Editing a minibinder against a Sensor_kinase_SpoOB-type domain

The target is the Sensor_kinase_SpoOB-type alpha-helical domain from Alicyclobacillus.

Target sequence: MNELECLGALRAHRHEVMNALQVVKGYLQLKRVDQAERALDRLSDRLADFARLQGAVAPEEADILWCAITLGRVRIQRWTTGVCRTVAQVRAVCALLRAVESCAAAGGIDEVRVSAGAEGGDVWLRIAPVMGADDGPEGQRSRDWWHTVQQETARPGVRWEPAEGGARVVRVTG

Starting binder sequence: MEEKKKKEKIWEKIFKIFNFQDIVSEAKKAKEKGSSRAKEIEKALEELEEEIEKELEEIVEILE

This is the structural model for those sequences.
């Protein structure tokens, strides 16, 4: 990303952090101190995820961090250093994450957990939406959401596989 | 070379934006010290806002 795009991403991140702080302030104004504390914990955990990601990405993967800080629902919880070997893989992963973010917003999913790794030159991402207990991994809402996600991310070199716990793995070929 | 150092400086400041766990940890210690939790949370919010604004301003100066 160029310098202007990086600044835009930082300003988007600032907006997200300030919104989260407003939630904490709102709970304090309602005298709901326990909820304020939990909201602050959630923000702290989110920032810790970003710090961990920043430490894990290689210099060639810097755009992964720039992308991630603009995402309000997608949380990258694990990144192995050197997951992406090419600029094309970095761009493909960013596009996937943005599509998942958009689908999460449209589907009313507040959090999608992501882990990443490499295998045989391919990048894999484990995508795990946080669904309500009644929906379950085999519920109709979950199936509809996954259908949409796979439709919106369809492109050469991108392959979806099922995984446990209502998650799915997407692979990006090298 | 100058462009590489500029990017490294920005990268370090971004790390500071993500690394506010100390501020949050102090707010959580209020339970243990008998301080008002609401007051300590408000203090943490003000510190986070100030640090984010400060680091963003410095990054803008580097980019310009």
């Amino acid at each position: 990303m160029n310098e202007l795009e990086c600044l835009g991403a930082l300003r988007a991140h600032r907006h997200e952090v300030m919104n989260a702080l407003q939630v904490v302030k709102g709970y304090l104004q309602l005298k709901r101190v326990d909820q304020a504390e939990r909201a602050l914990d959630r923000l702290s955990d989110r920032l810790a995820d970003f710090a961990r990601l920043q430490g894990a990405v290689a210099p060639e993967e810097a755009d992964i961090l720039w992308c991630a800080i603009t995402l309000g629902r997608v949380r990258i919880q694990r990144w192995t250093t050197g997951v992406c070997r090419t600029v094309a893989q970095v761009r493909a992963v960013c596009a996937l994450l943005r599509a998942v973010e958009s689908c999460a917003a449209a589907g009313g999913i507040d959090e999608v957990r992501v882990s990443a790794g490499a295998e045989g030159g391919d990048v894999w991402l484990r995508i795990a939406p946080v669904m309500g207990a009644d929906d379950g991994p085999e519920g109709q809402r979950s199936r509809d959401w996954w259908h949409t996600v796979q439709q919106e991310t369809a492109r050469p070199g991108v392959r979806w596989e099922p995984a446990e716990g209502g998650a799915r793995v997407v692979r990006v070929t090298g | 070379m100058e462009e590489k150092k500029k990017k490294e400086k920005i990268w370090e400041k971004i790390f500071k934006i993500f690394n506010f766990q100390d501020i949050v940890s102090e707010a959580k210690k209020a339970k243990e010290k008998g301080s008002s939790r609401a007051k300590e949370i408000e203090k943490a919010l003000e510190e986070l806002e100030e640090e984010i604004e400060k680091e963003l301003e410095e990054i803008v100066e580097i980019l310009e």

All structures and outcomes here come from computer prediction, and none from an assay.

The first variant changes the binder's Phe18 to His and Leu63 to Thr. In the starting design, the initial baseline, Phe18 sits among target His13, Phe50, Ala51, Leu65 and Ile69, while Leu63 rests against target Glu3 and Leu7. The pair is expected to hurt. The variant cannot be placed reliably on the target, perhaps because both edits make a greasy contact more polar.

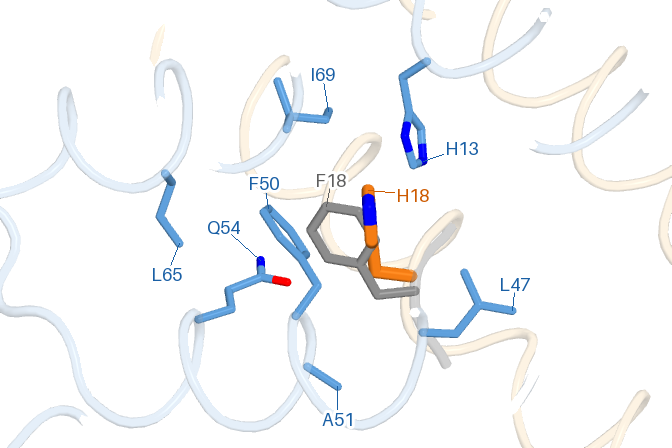
Phe18 to His near target Phe50, Leu65 and Ile69, with the old side chain gray, the new one orange and target residues blue. The close-ups each come from a single predicted structure, whose polar contacts are dashed; the text counts only contacts that most of the models share.

Next come Glu3 to Tyr and Phe20 to Tyr. The binder's Glu3 lies near the like-charged target Glu3, and Phe20 grazes target Leu47. This variant scores below the baseline. Its position is uncertain, and the old contacts do not explain why, since removing a repulsion would ordinarily help.

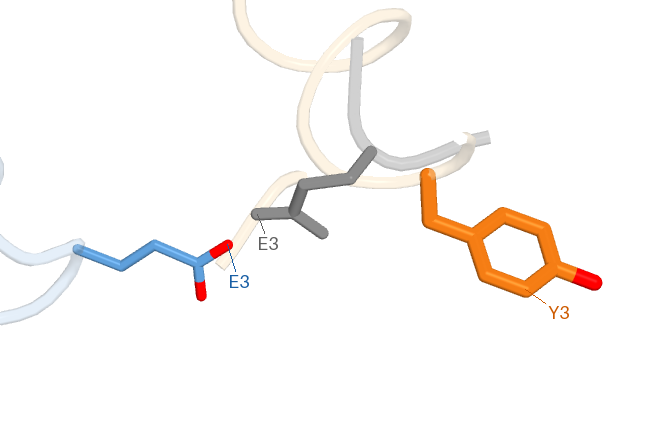
Glu3 to Tyr, overlaid on the baseline pose beside target Glu3.

Another variant combines Trp11 to Met, Phe20 to Glu, Gln21 to Glu and Glu42 to Arg. Trp11 contacts target Gln54, Val57, Ala62 and Leu65, with a backbone hydrogen bond to Gln54. Phe20 brushes target Leu47, Gln21 brushes target Ser44 and Ala48, and Glu42 meets target Leu28. The result is a predicted loss, with no dependable placement. Losing the broad tryptophan ring is one plausible cause among four.

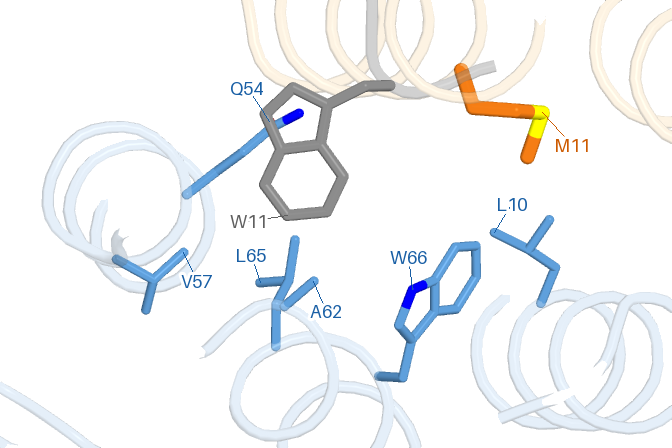
Trp11 to Met, overlaid on the baseline pose near target Gln54, Val57, Ala62 and Leu65.

Ile10 to Phe comes with Arg37 to Thr. Ile10 leans on target Trp66, and Arg37 lies against target Val33 while forming salt bridges to target Asp34 and Glu37. The variant is predicted to bind more weakly and finds no clear pose. Threonine cannot replace those charge pairs, and phenylalanine may crowd the tryptophan.

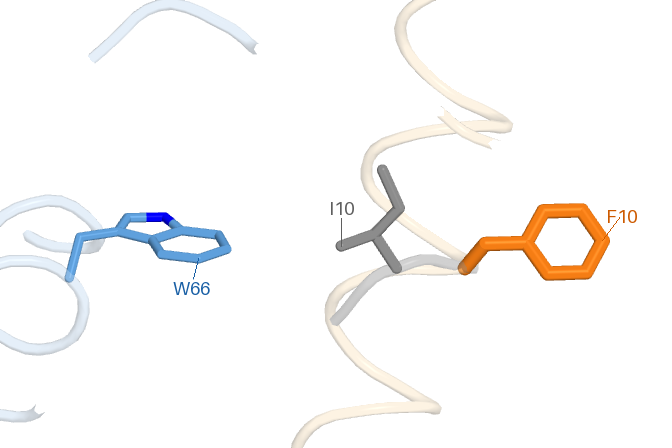
Ile10 to Phe, overlaid on the baseline pose beside target Trp66.

The next edits are Ala27 to Gln, Lys31 to His and Leu45 to Ser. Ala27 has no steady partner, Lys31 pairs with target Glu37, and Leu45 covers target Val24 and Lys25. Together they are predicted to impair binding. The binding mode is unresolved, but serine offers little nonpolar surface, and mostly neutral histidine is a poor partner for glutamate.

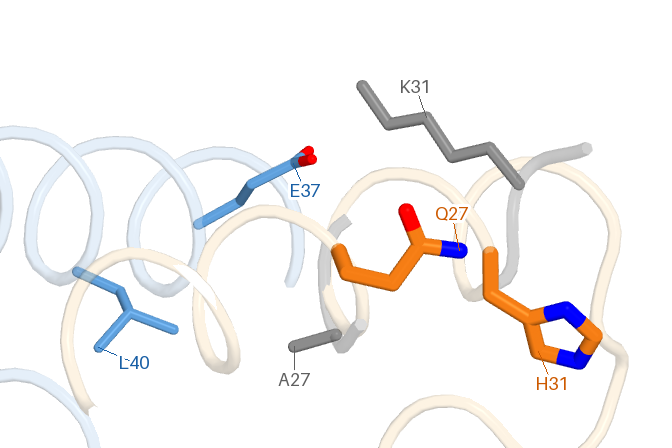
Lys31 to His and Ala27 to Gln, overlaid on the baseline pose near target Glu37 and Leu40.

Ile14 to Leu, Phe18 to Tyr and Glu53 to Asp follow. Ile14 touches target Trp66, Phe18 fills the pocket around target Phe50, and Glu53 contacts target Met18 and forms a salt bridge with target Arg14. These conservative edits score below the baseline, leaving the pose in doubt. Tyrosine's hydroxyl may suit the greasy pocket poorly, or aspartate may fall short of the arginine.

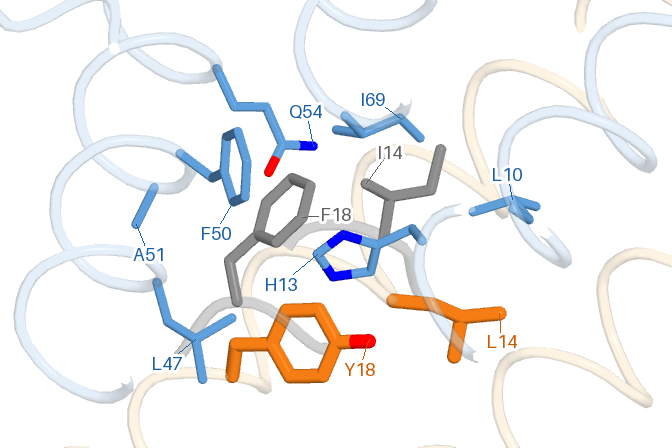
Phe18 to Tyr and Ile14 to Leu, overlaid on the baseline pose near target Leu10, Phe50 and Ile69.

Leu56 to Met and Leu63 to Met alter the binder's second helix, where Leu56 meets target Leu10 and Arg14, and Leu63 meets target Glu3 and Leu7. They are expected to hurt, and no trustworthy complex emerges. Methionine is also nonpolar, so shape or flexibility may be the issue.

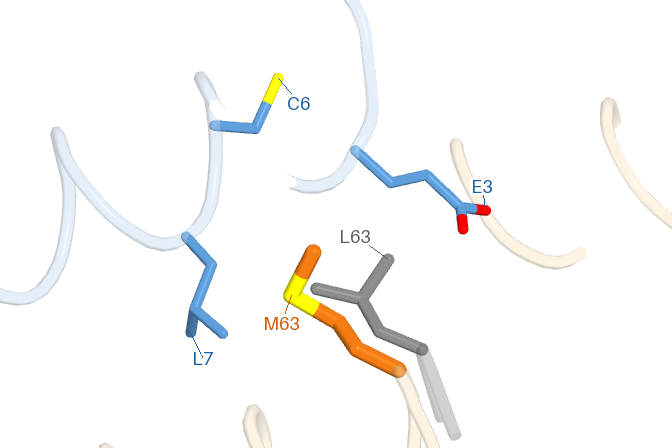
Leu63 to Met beside target Glu3, Cys6 and Leu7.

Glu49 to Tyr is paired with Val60 to Ile. Glu49 touches target Leu21 and forms a salt bridge with target Lys25, while Val60 touches target Leu7. A predicted loss follows, again without a settled pose. Tyrosine gives up the charge pair, though the bulkier isoleucine could also contribute.

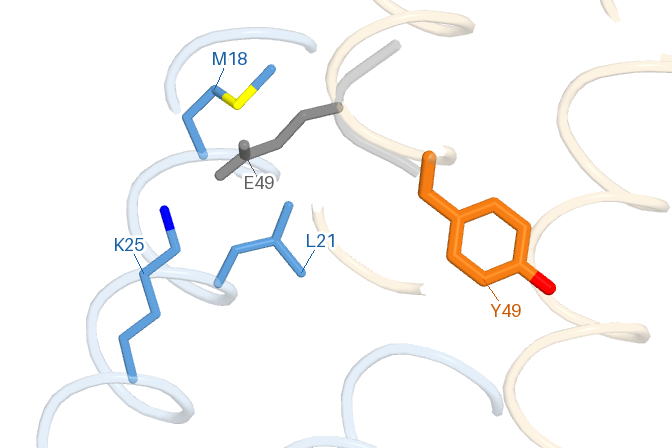
Glu49 to Tyr, overlaid on the baseline pose near target Met18, Leu21 and Lys25.

The next variant carries Phe15 to Leu, Lys31 to Arg, Glu42 to Lys and Leu63 to Glu. The old residues contact target Gln54, Glu37, Leu28, and Glu3 with Leu7, respectively. It is predicted to bind more weakly. Its placement is unreliable, but a glutamate beside target Glu3 and Leu7 would bring both repulsion and a poor match for a nonpolar surface.

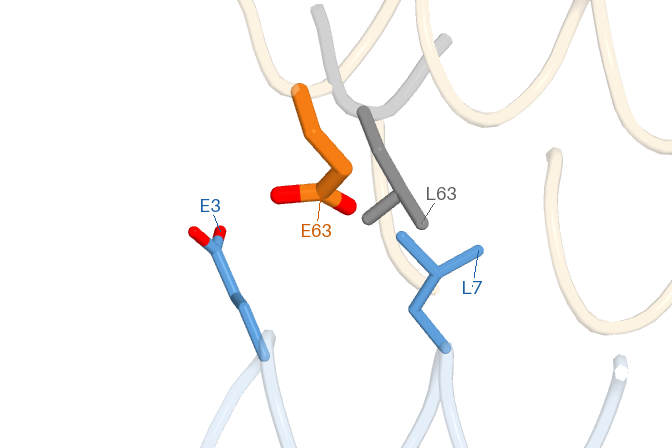
Leu63 to Glu beside target Glu3 and Leu7.

Lys28 to Asp and Leu63 to Val alter a salt bridge to target Asp41 and the contact with target Glu3 and Leu7. The variant scores below the baseline and has no convincing pose. Aspartate would face a like charge, and valine has less reach. Leu63 has never been edited alone, so its share of these losses is unknown.

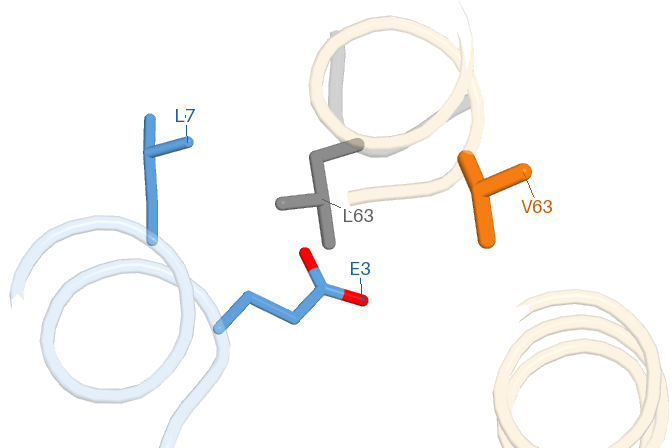
Leu63 to Val, overlaid on the baseline pose near target Glu3 and Leu7.

Lys29 to Glu accompanies Leu56 to Tyr. Lys29 has no steady target contact, and Leu56 lies against target Leu10 and Arg14. The pair is expected to help and becomes the baseline. Tyr56 keeps both contacts and adds target His13, with a hydrogen bond. Glu29 stays off the interface, and Glu42 loses touch with target Leu28. A ring with a polar tip plausibly suits this partly polar patch, although an indirect effect of Glu29 is possible.

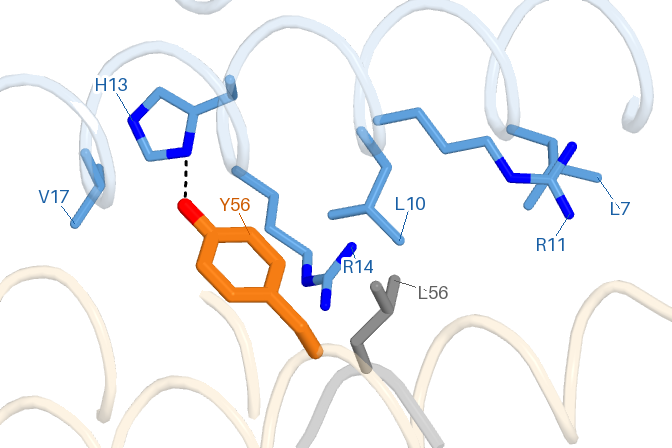
Leu56 to Tyr among target Leu10, His13 and Arg14.

Lys6 to Met, Gln21 to Asn, Ala38 to Leu and Ile59 to Met come together. Lys6 forms a salt bridge with target Glu3, and Ile59 touches target Leu10. Gln21 skims target Ser44 and Ala48, and Ala38 skims target Leu28 and Val33. The set is predicted to impair binding. Asn21 and Leu38 settle against target Ala48 and Val33, and Met59 keeps its contact. However, the Lys6 bridge disappears and Trp11 loses target Val57 and its hydrogen bond to target Gln54, which may outweigh the additions.

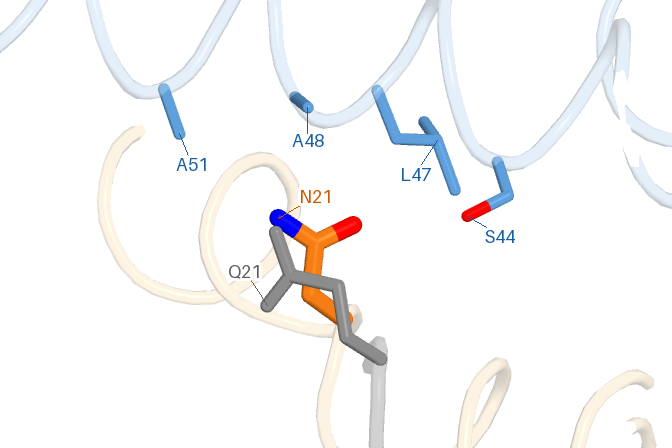
Gln21 to Asn near target Ser44, Leu47 and Ala48.

Ile14 to Leu returns, now with Ile41 to Leu. Ile14 rests on target Trp66, and Ile41 on target Leu28 and Glu37. This is a large predicted gain, and both edits are kept. Leu14 retains Trp66 and Leu41 retains only Leu28, while Glu49 gains a hydrogen bond to target Gln22 and Tyr56 reaches target Met18. These contacts hardly explain so large a change, though leucine's greater preference for helices may matter. Leu14's appearance in an earlier loss shows how hard it is to judge one edit within a group.

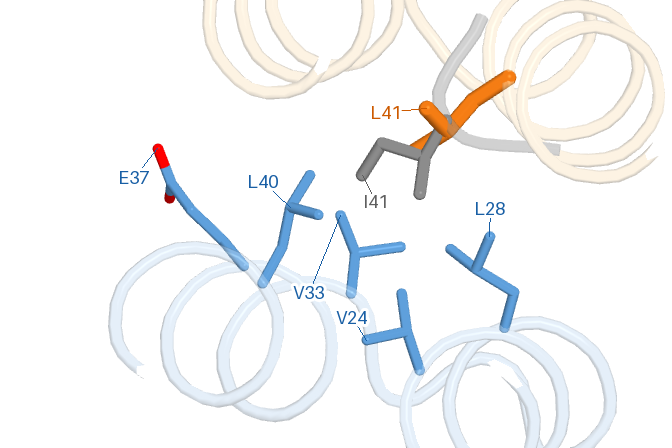
Ile41 to Leu near target Leu28, Glu37 and Leu40.

Then come Gln21 to Arg, Lys28 to Leu, Lys31 to Ala and Ile52 to Tyr. In this baseline Gln21 has no steady partner, and Lys28 only brushes target Glu37 and Asp41. Lys31 touches target Val33 and pairs with target Asp34 and Glu37, and Ile52 touches target Met18. The variant is predicted to bind more tightly and takes over as the baseline. Arg21 stretches along target Ser44, Leu47 and Ala48, and Leu28 meets target Glu37 and Asp41. Tyr52 spans target His13, Arg14, Val17 and Met18, hydrogen bonding to His13 and the Arg14 backbone, while Tyr56 gives up His13. The broader coverage probably more than repays Lys31's lost bridges.

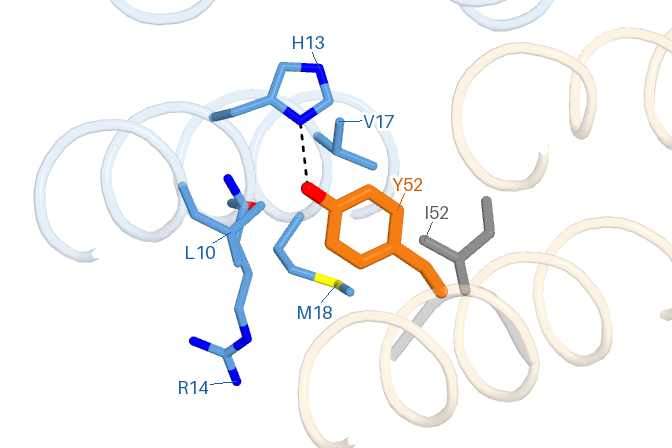
Ile52 to Tyr among target His13, Arg14, Val17 and Met18.

Leu28 to Ala and Tyr52 to Asn shrink two of those residues, one touching target Glu37 and Asp41, the other spanning the patch around target His13. The variant scores far below the baseline. Ala28 contacts target Leu40, Asn52 only grazes target Val17, and Arg37 loses both salt bridges. Asparagine is probably too short to replace the ring and its hydrogen bonds, but the edits cannot be separated.

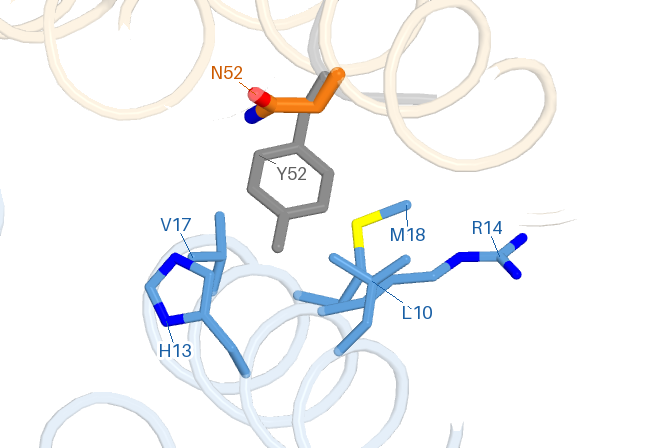
Tyr52 to Asn near target His13, Arg14, Val17 and Met18.

Phe20 to Leu, Arg37 to Met and Glu49 to Asp are next. Phe20 skims target Leu47, Arg37 touches target Val33 and pairs with target Asp34 and Glu37, and Glu49 touches target Met18 and pairs with target Lys25. The predicted loss is large, and the binder no longer docks reliably. Removing one charge and shortening another's reach could disrupt both sets of salt bridges.

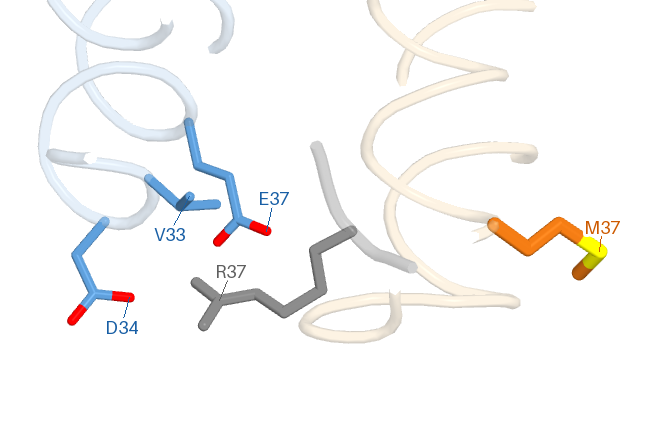
Arg37 to Met, overlaid on the baseline pose near target Val33, Asp34 and Glu37.

Ile17 to Gln joins Arg37 to Thr. Ile17 lightly contacts target His13 and Leu47, and Arg37 holds the same acidic patch beside target Val33. The pair is expected to hurt. Gln17 makes only glancing contacts, while Thr37 brushes Val33 and forms no bridges. Every variant replacing Arg37 has fared worse, suggesting that its charge matters, although each carried other edits.

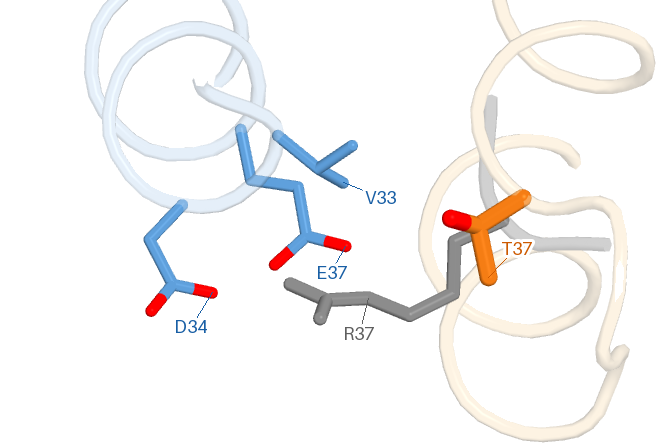
Arg37 to Thr beside target Val33, Asp34 and Glu37.

Phe15 to Ala, Val24 to Ile and Leu45 to Val are combined. Phe15 lies against target Gln54, with a backbone hydrogen bond to it. Val24 meets target Leu40 and Ser44, and Leu45 meets target Val24 and Lys25. The trio is predicted to improve binding and is carried forward. Ala15 keeps the hydrogen bond, Ile24 adds target Leu43, Val45 adds target Leu21, and Leu41 gains target Ala36 and Leu40. The nonpolar surfaces seem to fit more closely, and the ring at position 15 appears dispensable here.

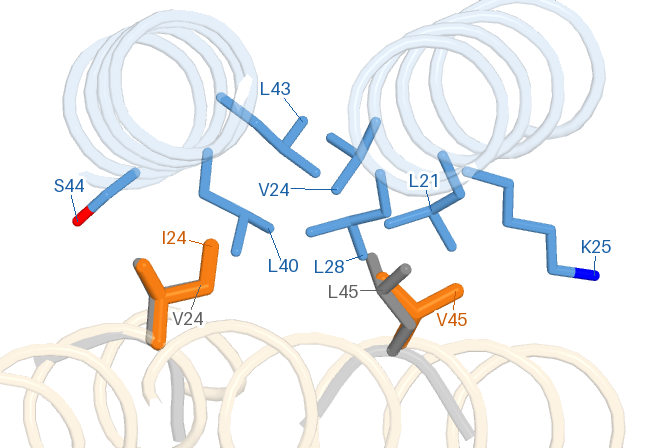
Leu45 to Val and Val24 to Ile near target Leu21, Val24, Leu40 and Leu43.

Glu42 to Leu and Leu48 to Phe change residues touching target Leu28 and Leu21, respectively. The variant scores about level with the baseline, which stays in place. Leu42 keeps its contact and Phe48 adds target Val17 and Leu47, but Phe18 loses target His13 and Leu41 loses target Ala36. The gains and losses may simply cancel.

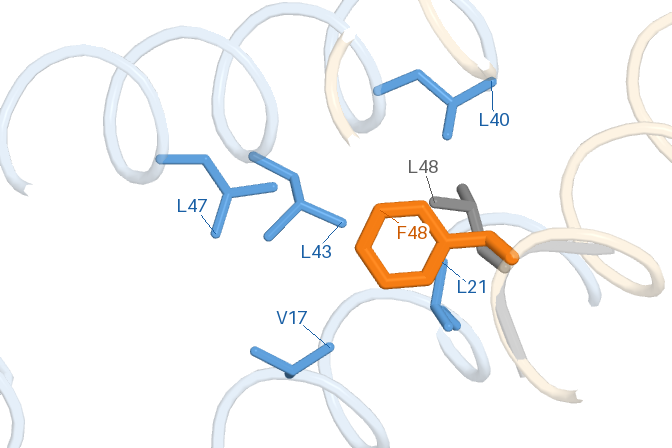
Leu48 to Phe near target Val17, Leu21 and Leu47.

The best design therefore carries Leu14, Ala15, Arg21, Ile24, Leu28, Glu29, Ala31, Leu41, Val45, Tyr52 and Tyr56. It scores far above the start, with a confidently predicted interface.

Final binder sequence: MEEKKKKEKIWEKLAKIFNFRDIISEALEAAEKGSSRAKELEKAVEELEEEYEKEYEEIVEILE

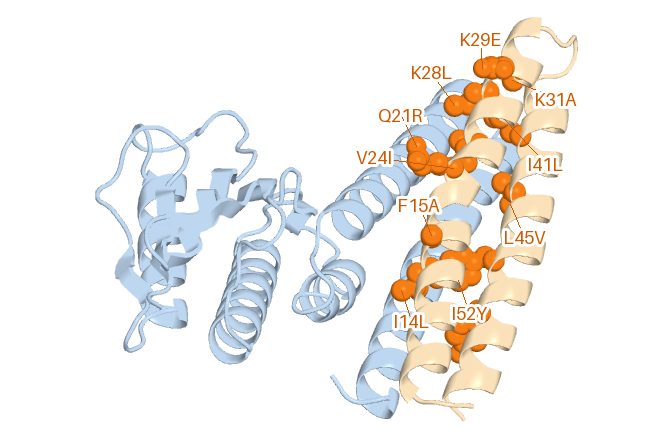
The final complex, with the target pale blue, the binder pale orange and side chains that differ from the start as orange spheres.

The predictions favor two binder helices with a largely nonpolar face, though no edit was tested alone. On the first, Ile10 and Leu14 meet target Trp66, Trp11 covers target Val57, Ala62 and Leu65, and Phe18 fills the pocket by target Phe50 and Ile69. Arg21 supplies a long side chain across target Ser44, Leu47 and Ala48. Aliphatic residues at binder positions 24, 41 and 45 suit the surface from target Leu21 to Leu43, as Ile59, Val60 and Leu63 suit target Leu7 and Leu10. Tyrosines at 52 and 56 offer both rings and hydrogen bonds to the mixed patch around target His13 and Arg14.

Favored charge pairs link binder Arg37 to target Asp34 and Glu37, binder Lys6 to target Glu3, binder Glu49 to target Lys25, and binder Glu53 to target Arg14. The predictions argue against neutralizing or shortening these residues, adding polarity at binder positions 18, 45 or 63, and shrinking Trp11 or Tyr52.